The target here is PqqD, coenzyme PQQ synthesis protein D, a bacterial protein; the sequence used may be a single domain of it. PqqD works in the pathway that makes the redox cofactor PQQ, where it binds the precursor peptide PqqA.

The target's sequence: MKNKTKTRKLSANYMDIVFIKNADIQWRVKENGIVEVDMVNKGFFNSIAQKFFHRPRVSHIALDKYGTTLWLALDGTATVNDVLEKMKEAFPEEQDKMLNRVVQFLTTLESWKFISR

The binder is a minibinder of 68 residues, built around two helices that lie against the target. Its starting sequence: DEEDEEEELYLNTLNLYMAVFKLFESLKDEKKKIEAVELFERLQKMQAEGKSIEEMYKEYKKEKKRLQ

The two are predicted to dock like this:
């Protein structure tokens, strides 16, 4: 059984990608170690939030411990595989599910323009 | 891993808030759109109060079902 048939395409297309944080995204590490990301409320959502709920235009989104670890692993050089390994090291009791979690996190971040490839 | 699809998509706060934005965009009715913004605000308050992601997700699922 050949172990190199189609695996290279999947790795080259995704696991080797280096995602870059969008420089326009403001964020910080809070005193408790959790990353907080600023999200600009847009359009009709913002109009409703300001008018009915007196919310500011910017929502401060606190990530959880997984999101914090993943966000900080994105240092401008880390591949998806590097991020996955860092997540497995940080959460060793959850290694079996970590690939799926990482992919879902990165997909969400990319779809909303928090990161790009 | 096909068996972990939908339940795991919302195991983190970022995915949850983005799901609420998608819900907001999908609703046509203005009253329902206002309620989706209310859901967003309520999730923010729950998180600030220290509620778990599981508690927040349950609230999201309940409201998504009701609004759709």
């Amino acid at each position: 059984m050949k172990n190199k048939t189609k695996t290279r395409k999947l790795s080259a297309n995704y696991m080797d990608i280096v995602f870059i944080k969008n420089a326009d995204i403001q964020w910080r590490v809070k005193e408790n170690g959790i990353v907080e990301v600023d999200m600009v409320n847009k359009g009709f959502f913002n109009s409703i939030a300001q008018k009915f709920f007196h919310r500011p235009r910017v929502s401060h989104i606190a990530l959880d411990k997984y999101g914090t670890t993943l966000w900080l692993a994105l240092d401008g050089t880390a591949t998806v595989n590097d991020v996955l390994e860092k997540m497995k090291e940080a959460f060793p009791e959850e290694q079996d599910k970590m690939l799926n979690r990482v992919v879902q996190f990165l997909t969400t971040l990319e779809s909303w323009k928090f990161i790009s490839r | 891993d096909e068996e972990d699809e939908e339940e795991e998509l919302y195991l983190n706060t970022l995915n949850l808030y983005m799901a609420v934005f998608k819900l907001f965009e999908s609703l046509k009715d203005e009253k329902k759109k206002i309620e989706a913004v209310e859901l967003f605000e309520r999730l923010q308050k729950m998180q600030a109060e220290g509620k778990s992601i599981e508690e927040m997700y349950k609230e999201y699922k309940k409201e998504k079902k009701r609004l759709q």

The site on the target is largely greasy. One side is a helical patch of F44, F45, I48, A49, F52 and F53. The other is a helix presenting F105, T108, L109 and W112, with a more polar stretch at K97, N100, R101 and Q104. Between them run strand residues M39 and S59 to A62, and the loop residues L63 and D64 lie nearby. Everything below, structures and binding outcomes alike, was computed from models, and none of it has been tested at the bench.

The first trial was L14H. L14 sits on the binder's first helix, where it lay against the target's F105, L109 and F114. For this binder, L14H was predicted to hinder binding severely, so the starting design stayed the baseline. The model could not settle on a reliable placement for H14. A likely reason is polarity: histidine is a poor replacement for a purely greasy side chain among greasy neighbors.

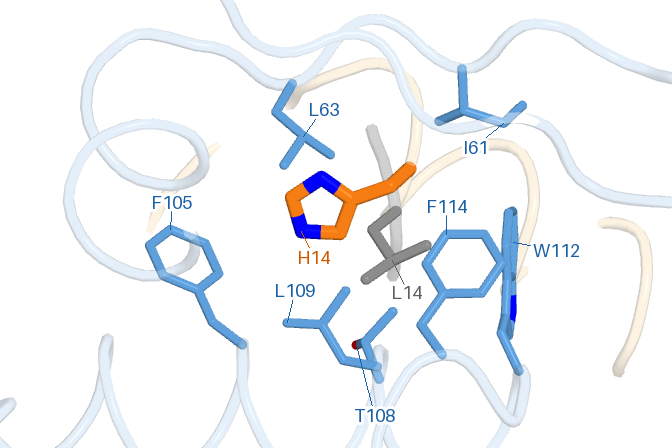
Close-up of L14H, with the old side chain in gray, the new one in orange and target residues including F105, L109 and F114 in blue. Dashes in these pictures mark polar contacts in a single prediction; the text counts only contacts that most of the models share.

Next came E8Y, in the loop ahead of the first helix. E8 had only grazed the target's Q104. Incorporating E8Y was predicted not to alter affinity noticeably, and the baseline was kept. Y8 did settle against Q104, but the binder's M18 and F21 both lost their contact with the target's M39. The new contact may simply have been offset by those losses.

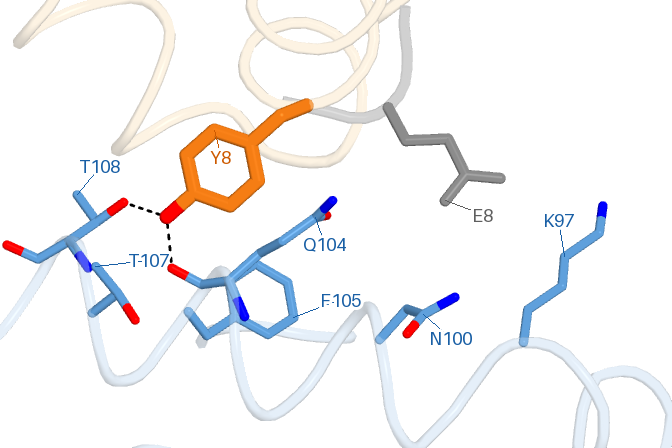
Close-up of E8Y beside target residues K97, N100, Q104 and F105.

The same loop position was then given E8D, which keeps the negative charge on a shorter side chain. The residue being replaced was again the E8 that grazed Q104. Judged against the baseline, the E8D variant's predicted hold on the target was neither firmer nor looser, and it was not carried forward. D8 touched Q104 just as lightly, while E30, on the second helix, lost its contact with the target's F44. With so little contact before or after, a small effect is unsurprising.

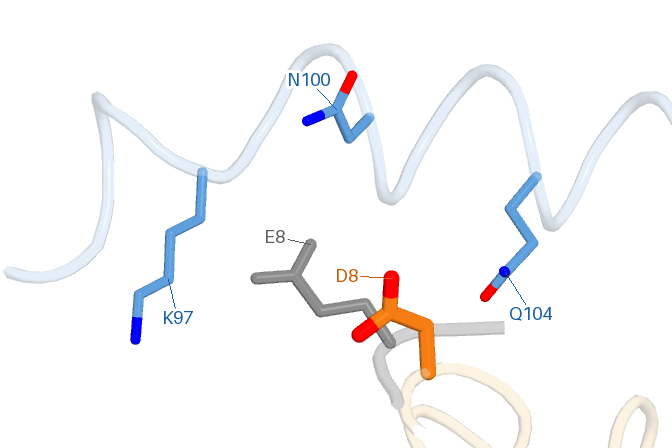
Close-up of E8D near target residues K97, N100 and Q104.

V37Y moved to the second helix. V37 lay in the middle of the greasy patch, touching the target's F45, I48, A49 and F53. For this binder, V37Y was predicted to help binding, a plain improvement, and it became the new baseline. Y37 touched the same target residues, so the list of partners did not change. The likely gain is that a large aromatic ring covers more greasy surface than valine can. Elsewhere, E8 now reached K6 and the backbone of Y10 hydrogen-bonded to Q104, while a few outlying contacts were lost.

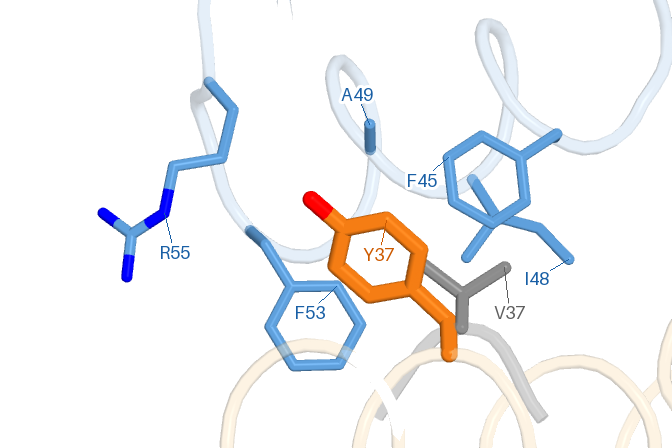
Close-up of V37Y against target residues F45, I48, A49 and F53.

With Y37 in place, the next substitution was E38V, one residue along the same helix. E38 rested on the target's F53. Incorporating E38V was predicted to leave affinity about where it was, and the baseline stood. V38 still rested on F53. Contacts shifted elsewhere in both directions: E30 and E41 each gained a phenylalanine, while I34 lost F53 and the Y10 backbone hydrogen bond disappeared. Either side chain seems able to cover this edge of the ring.

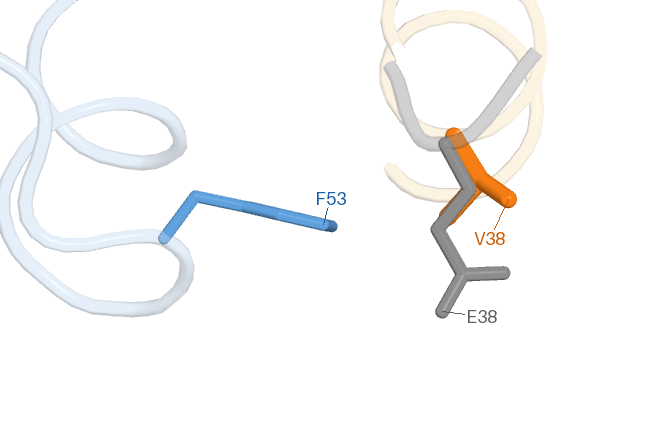
Close-up of E38V over target residue F53.

E30D shortened an acidic side chain on the second helix. In the baseline, E30 made only slight contact with the target's F52. Judged against the baseline, the E30D variant's predicted grip was neither firmer nor looser, so E30 was retained. D30 leaned on F44 instead, but E8 lost K6 and L9 lost Q104. The charge was unchanged, and the contacts hint at no clear advantage either way.

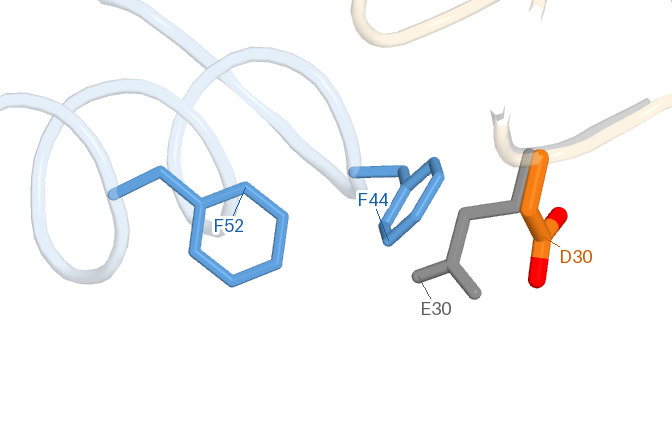
Close-up of E30D near target residues F44 and F52.

T13P changed the start of the first helix. T13 was well supplied with hydrogen bonds: its side chain bonded to the backbones of the target's A62 and D64, and its own backbone also bonded to D64. For this binder, T13P was predicted to help binding plainly, and it joined V37Y in the baseline. P13 kept only packing against D64, so the contacts do not explain the gain. One possibility is that proline's rigid ring steadies the start of the helix, which would not show up in a list of contacts.

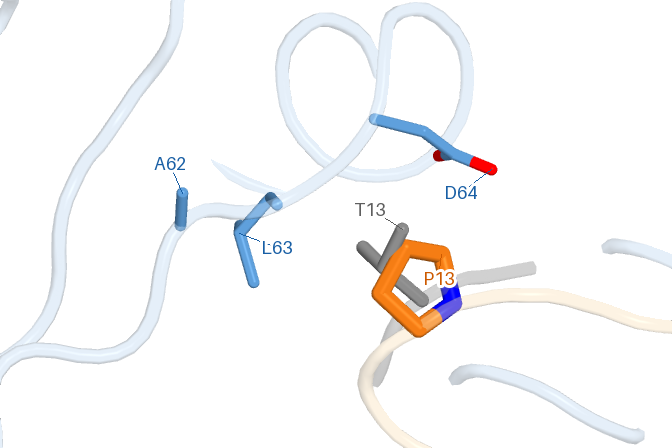
Close-up of T13P beside target residues A62, L63 and D64.

Y10T returned to the loop. Y10 hydrogen-bonded to the target's N100 and packed against N100, R101 and Q104. Incorporating Y10T was predicted not to alter affinity to any real degree, and Y10 stayed in the baseline. T10 kept R101 and made a backbone hydrogen bond to Q104, but gave up the contacts with N100. That new bond may have made up for the smaller side chain.

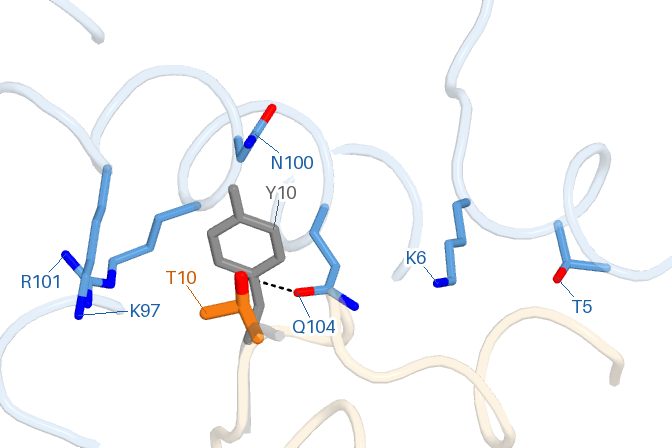
Close-up of Y10T among target residues K97, N100, R101 and Q104.

Y37E revisited the middle of the second helix, where Y37 covered F45, I48, A49 and F53. Judged against the baseline, the Y37E variant's predicted hold on the target was far looser, and it was dropped. The binder shifted in its modeled position, and E37 kept only F45. A negative charge is costly to bury among greasy side chains, which probably accounts for much of the loss.

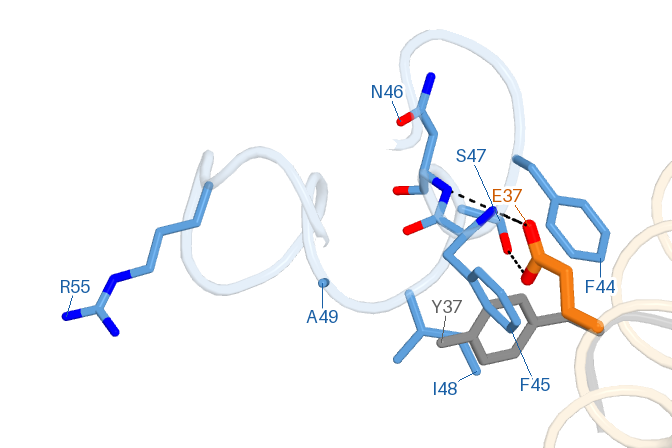
Close-up of Y37E near target residues F44, F45, I48 and A49.

L14Q put an uncharged polar side chain on the first helix. In the current baseline, L14 packed against the target's F105, T108 and L109. For this binder, L14Q was predicted to hinder binding badly, and L14 was kept. As with histidine, the model gave no dependable placement. Glutamine is flexible and polar, a probable mismatch for this greasy spot.

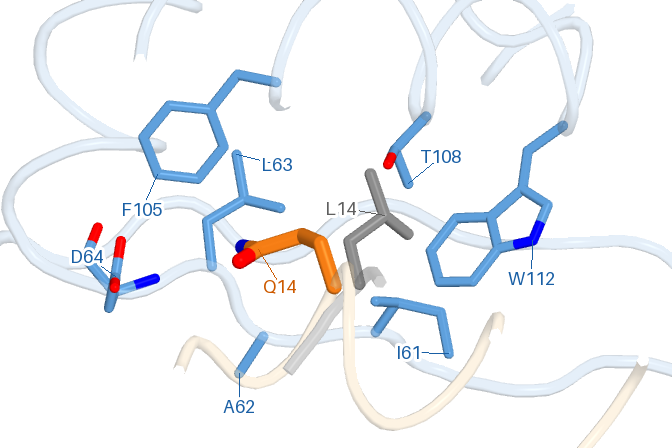
Close-up of L14Q near target residues I61, F105, T108 and W112.

L14Y tested a large aromatic side chain at the same place, replacing the leucine that touched F105, T108 and L109. Incorporating L14Y was predicted to reduce affinity drastically, and the baseline did not change. Y14 actually touched more of the target, reaching I61, L63 and F114 as well as F105 and L109. More contact did not mean a better predicted fit; tyrosine is probably too bulky here, and it brings a polar hydroxyl.

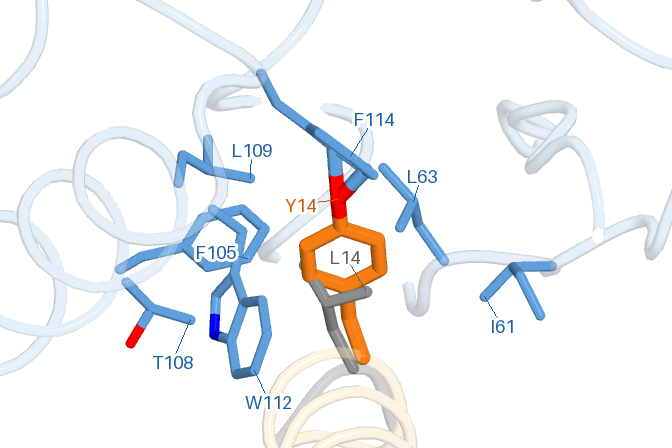
Close-up of L14Y among target residues I61, L63, F105, L109 and F114.

Y37I replaced the tyrosine on the second helix with a branched greasy side chain. Y37 was still covering F45, I48, A49 and F53. Judged against the baseline, the Y37I variant's predicted hold was looser, a plain loss, and Y37 remained. I37 touched all the same residues, though the binder shifted and L14 lost F105. Greasiness alone seems not to be enough here; the aromatic ring appears to matter.

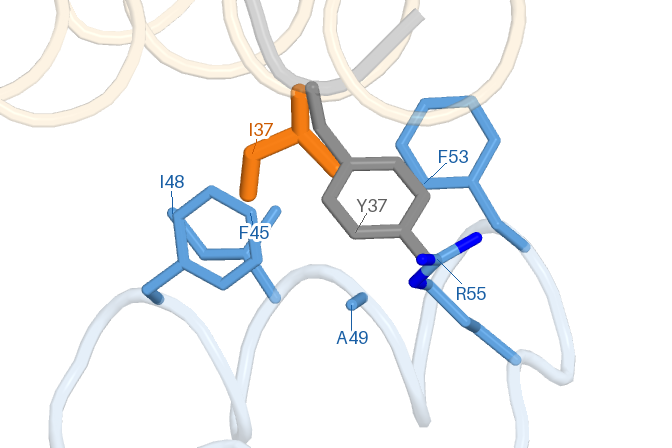
Close-up of Y37I against target residues F45, I48, A49 and F53.

N12L went into the loop just before the first helix, where N12 packed against the target's F105. For this binder, N12L was predicted to hinder binding heavily, and it was set aside. L12 kept F105 and added Y66, yet Y10 lost R101, E30 lost F44, and Q44 lost its hydrogen bond to the backbone of H60. Those scattered losses do not fully explain so large a drop.

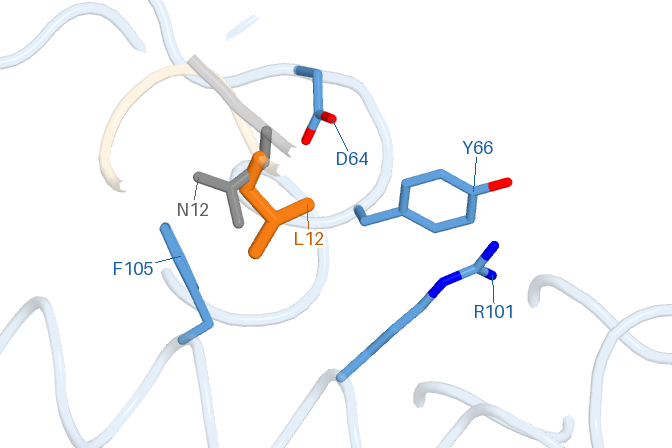
Close-up of N12L near target residues D64, Y66, R101 and F105.

I34K placed a positive charge on the second helix, where I34 packed against the target's I48, F52 and F53. Incorporating I34K was predicted to reduce affinity, and the baseline held. K34 still touched F52 and F53 but lost I48. A charged side chain is likely a poor match for such a greasy pocket.

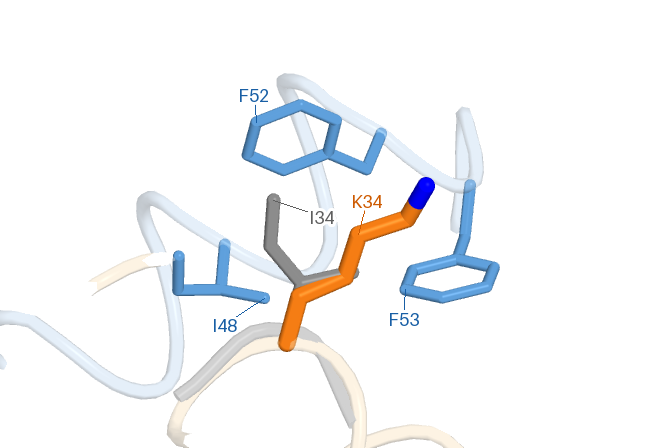
Close-up of I34K beside target residues I48, F52 and F53.

E6A removed an acidic side chain near the start of the chain. E6 had no lasting contact with the target. Judged against the baseline, the E6A variant's predicted grip was neither firmer nor looser, so E6 stayed. A6 touched nothing either, which fits the flat result, although M18 gained S111 and L14 lost F105.

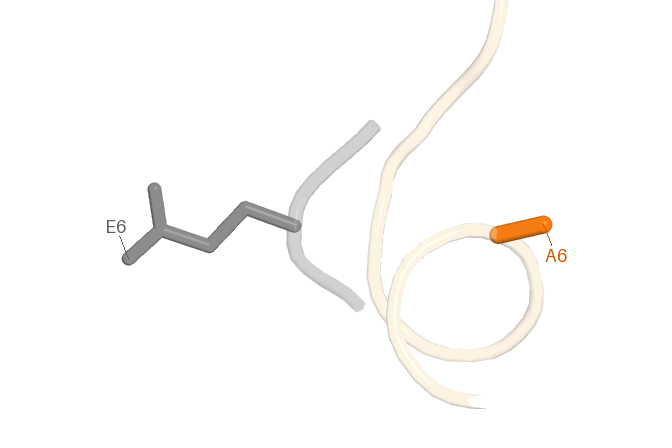
Close-up of E6A with the old binder laid onto the new pose, where no target residue is close enough to be drawn.

N15D swapped an amide for an acid on the first helix. N15 hydrogen-bonded to the target's T108. For this binder, N15D was predicted to help binding, again by a plain margin, and it entered the baseline beside V37Y and T13P. D15 kept T108 and added a hydrogen bond to Q104, the likeliest source of the gain. Y10 also rearranged, giving up N100 for a hydrogen bond to D64 and packing against Y66.

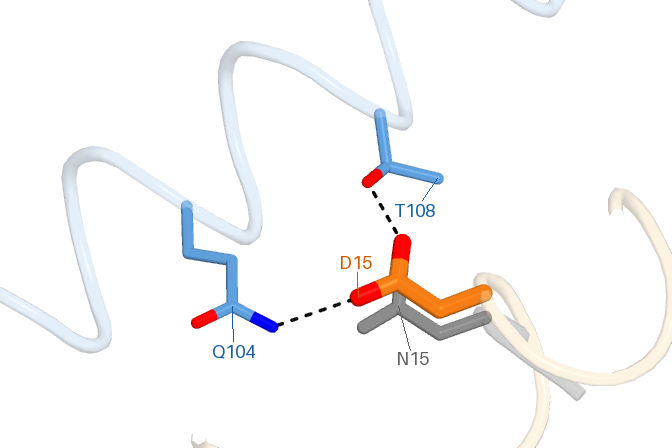
Close-up of N15D with target residues Q104 and T108.

E8R reversed the charge in the loop. In the updated baseline, E8 formed a salt bridge with the target's K97. Incorporating E8R was predicted to reduce affinity, and E8 was kept. R8 had no lasting contact, and Y10 lost both D64 and Y66. Two positive charges repel, so arginine probably could not take glutamate's place beside K97.

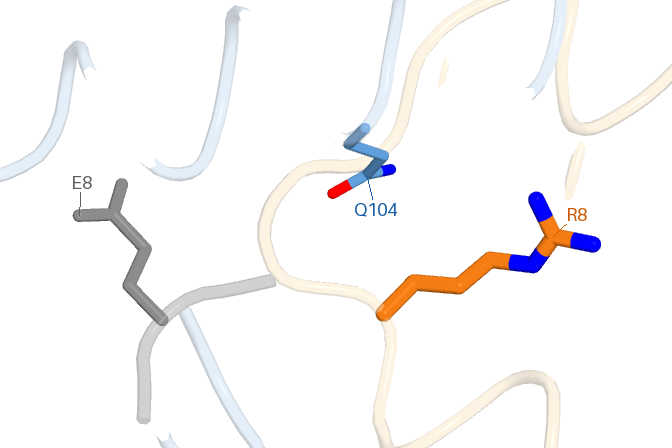
Close-up of E8R with the old binder laid onto the new pose and target residue Q104 drawn.

D15H replaced the aspartate that hydrogen-bonded to Q104 and T108. Judged against the baseline, the D15H variant's predicted hold was far looser, and D15 was kept. H15 merely brushed T108 and made neither hydrogen bond, while Y10 lost D64, Y66 and Q104. Histidine is larger and lacks the acid group, which probably explains at least part of the drop.

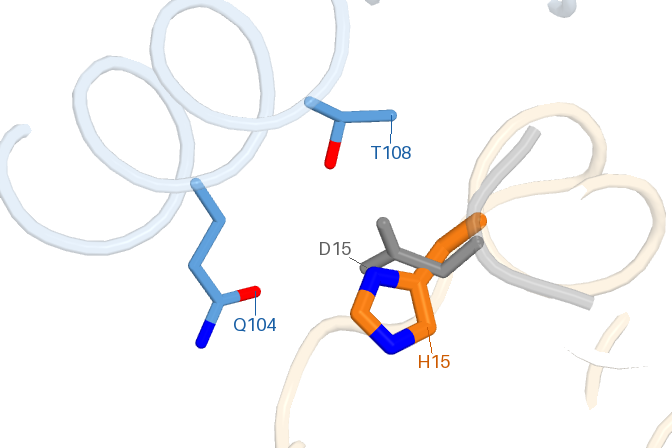
Close-up of D15H with target residues Q104 and T108.

The best design overall was therefore the start plus V37Y/T13P/N15D, predicted to bind far better than the starting design. Its sequence: DEEDEEEELYLNPLDLYMAVFKLFESLKDEKKKIEAYELFERLQKMQAEGKSIEEMYKEYKKEKKRLQ

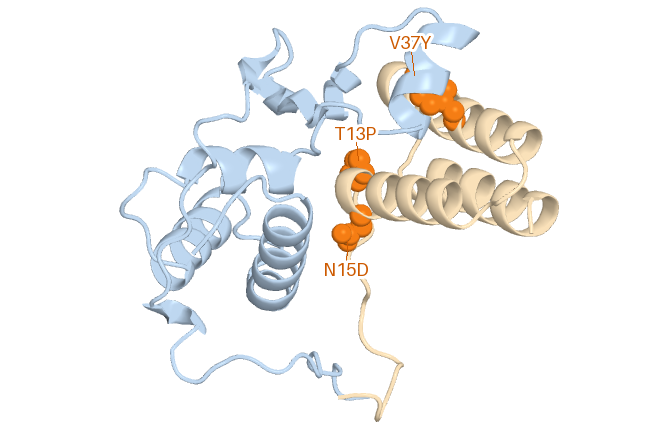
The whole final complex, with the target in pale blue, the binder in pale orange and the side chains that differ from the start as orange spheres.

What this target wants, as far as the predictions go, is a greasy core with well-placed polar groups around it. On the second helix, position 37 favors a large aromatic over valine or isoleucine and strongly disfavors an acid, while position 34 favors isoleucine over lysine against I48, F52 and F53. On the first helix, position 14 favors leucine: polar replacements and bulky tyrosine all fared very poorly, even when tyrosine made more contacts. M18, F21 and F24 also cover greasy target residues, but they were never varied.

Around that core, position 15 favors a small side chain that can hydrogen-bond to T108, and preferably Q104 too, with aspartate ahead of asparagine and histidine far behind. Proline is favored over threonine at 13, for reasons the contacts leave open, and asparagine is strongly favored over leucine at 12. At position 8, the predictions favor avoiding a positive charge near K97; tyrosine and aspartate looked neutral there, but only before E8 had formed its salt bridge. Positions 6, 10, 30 and 38 tolerated the single changes tried. Above all, the predictions favor matching side-chain character to the site over simply adding contacts.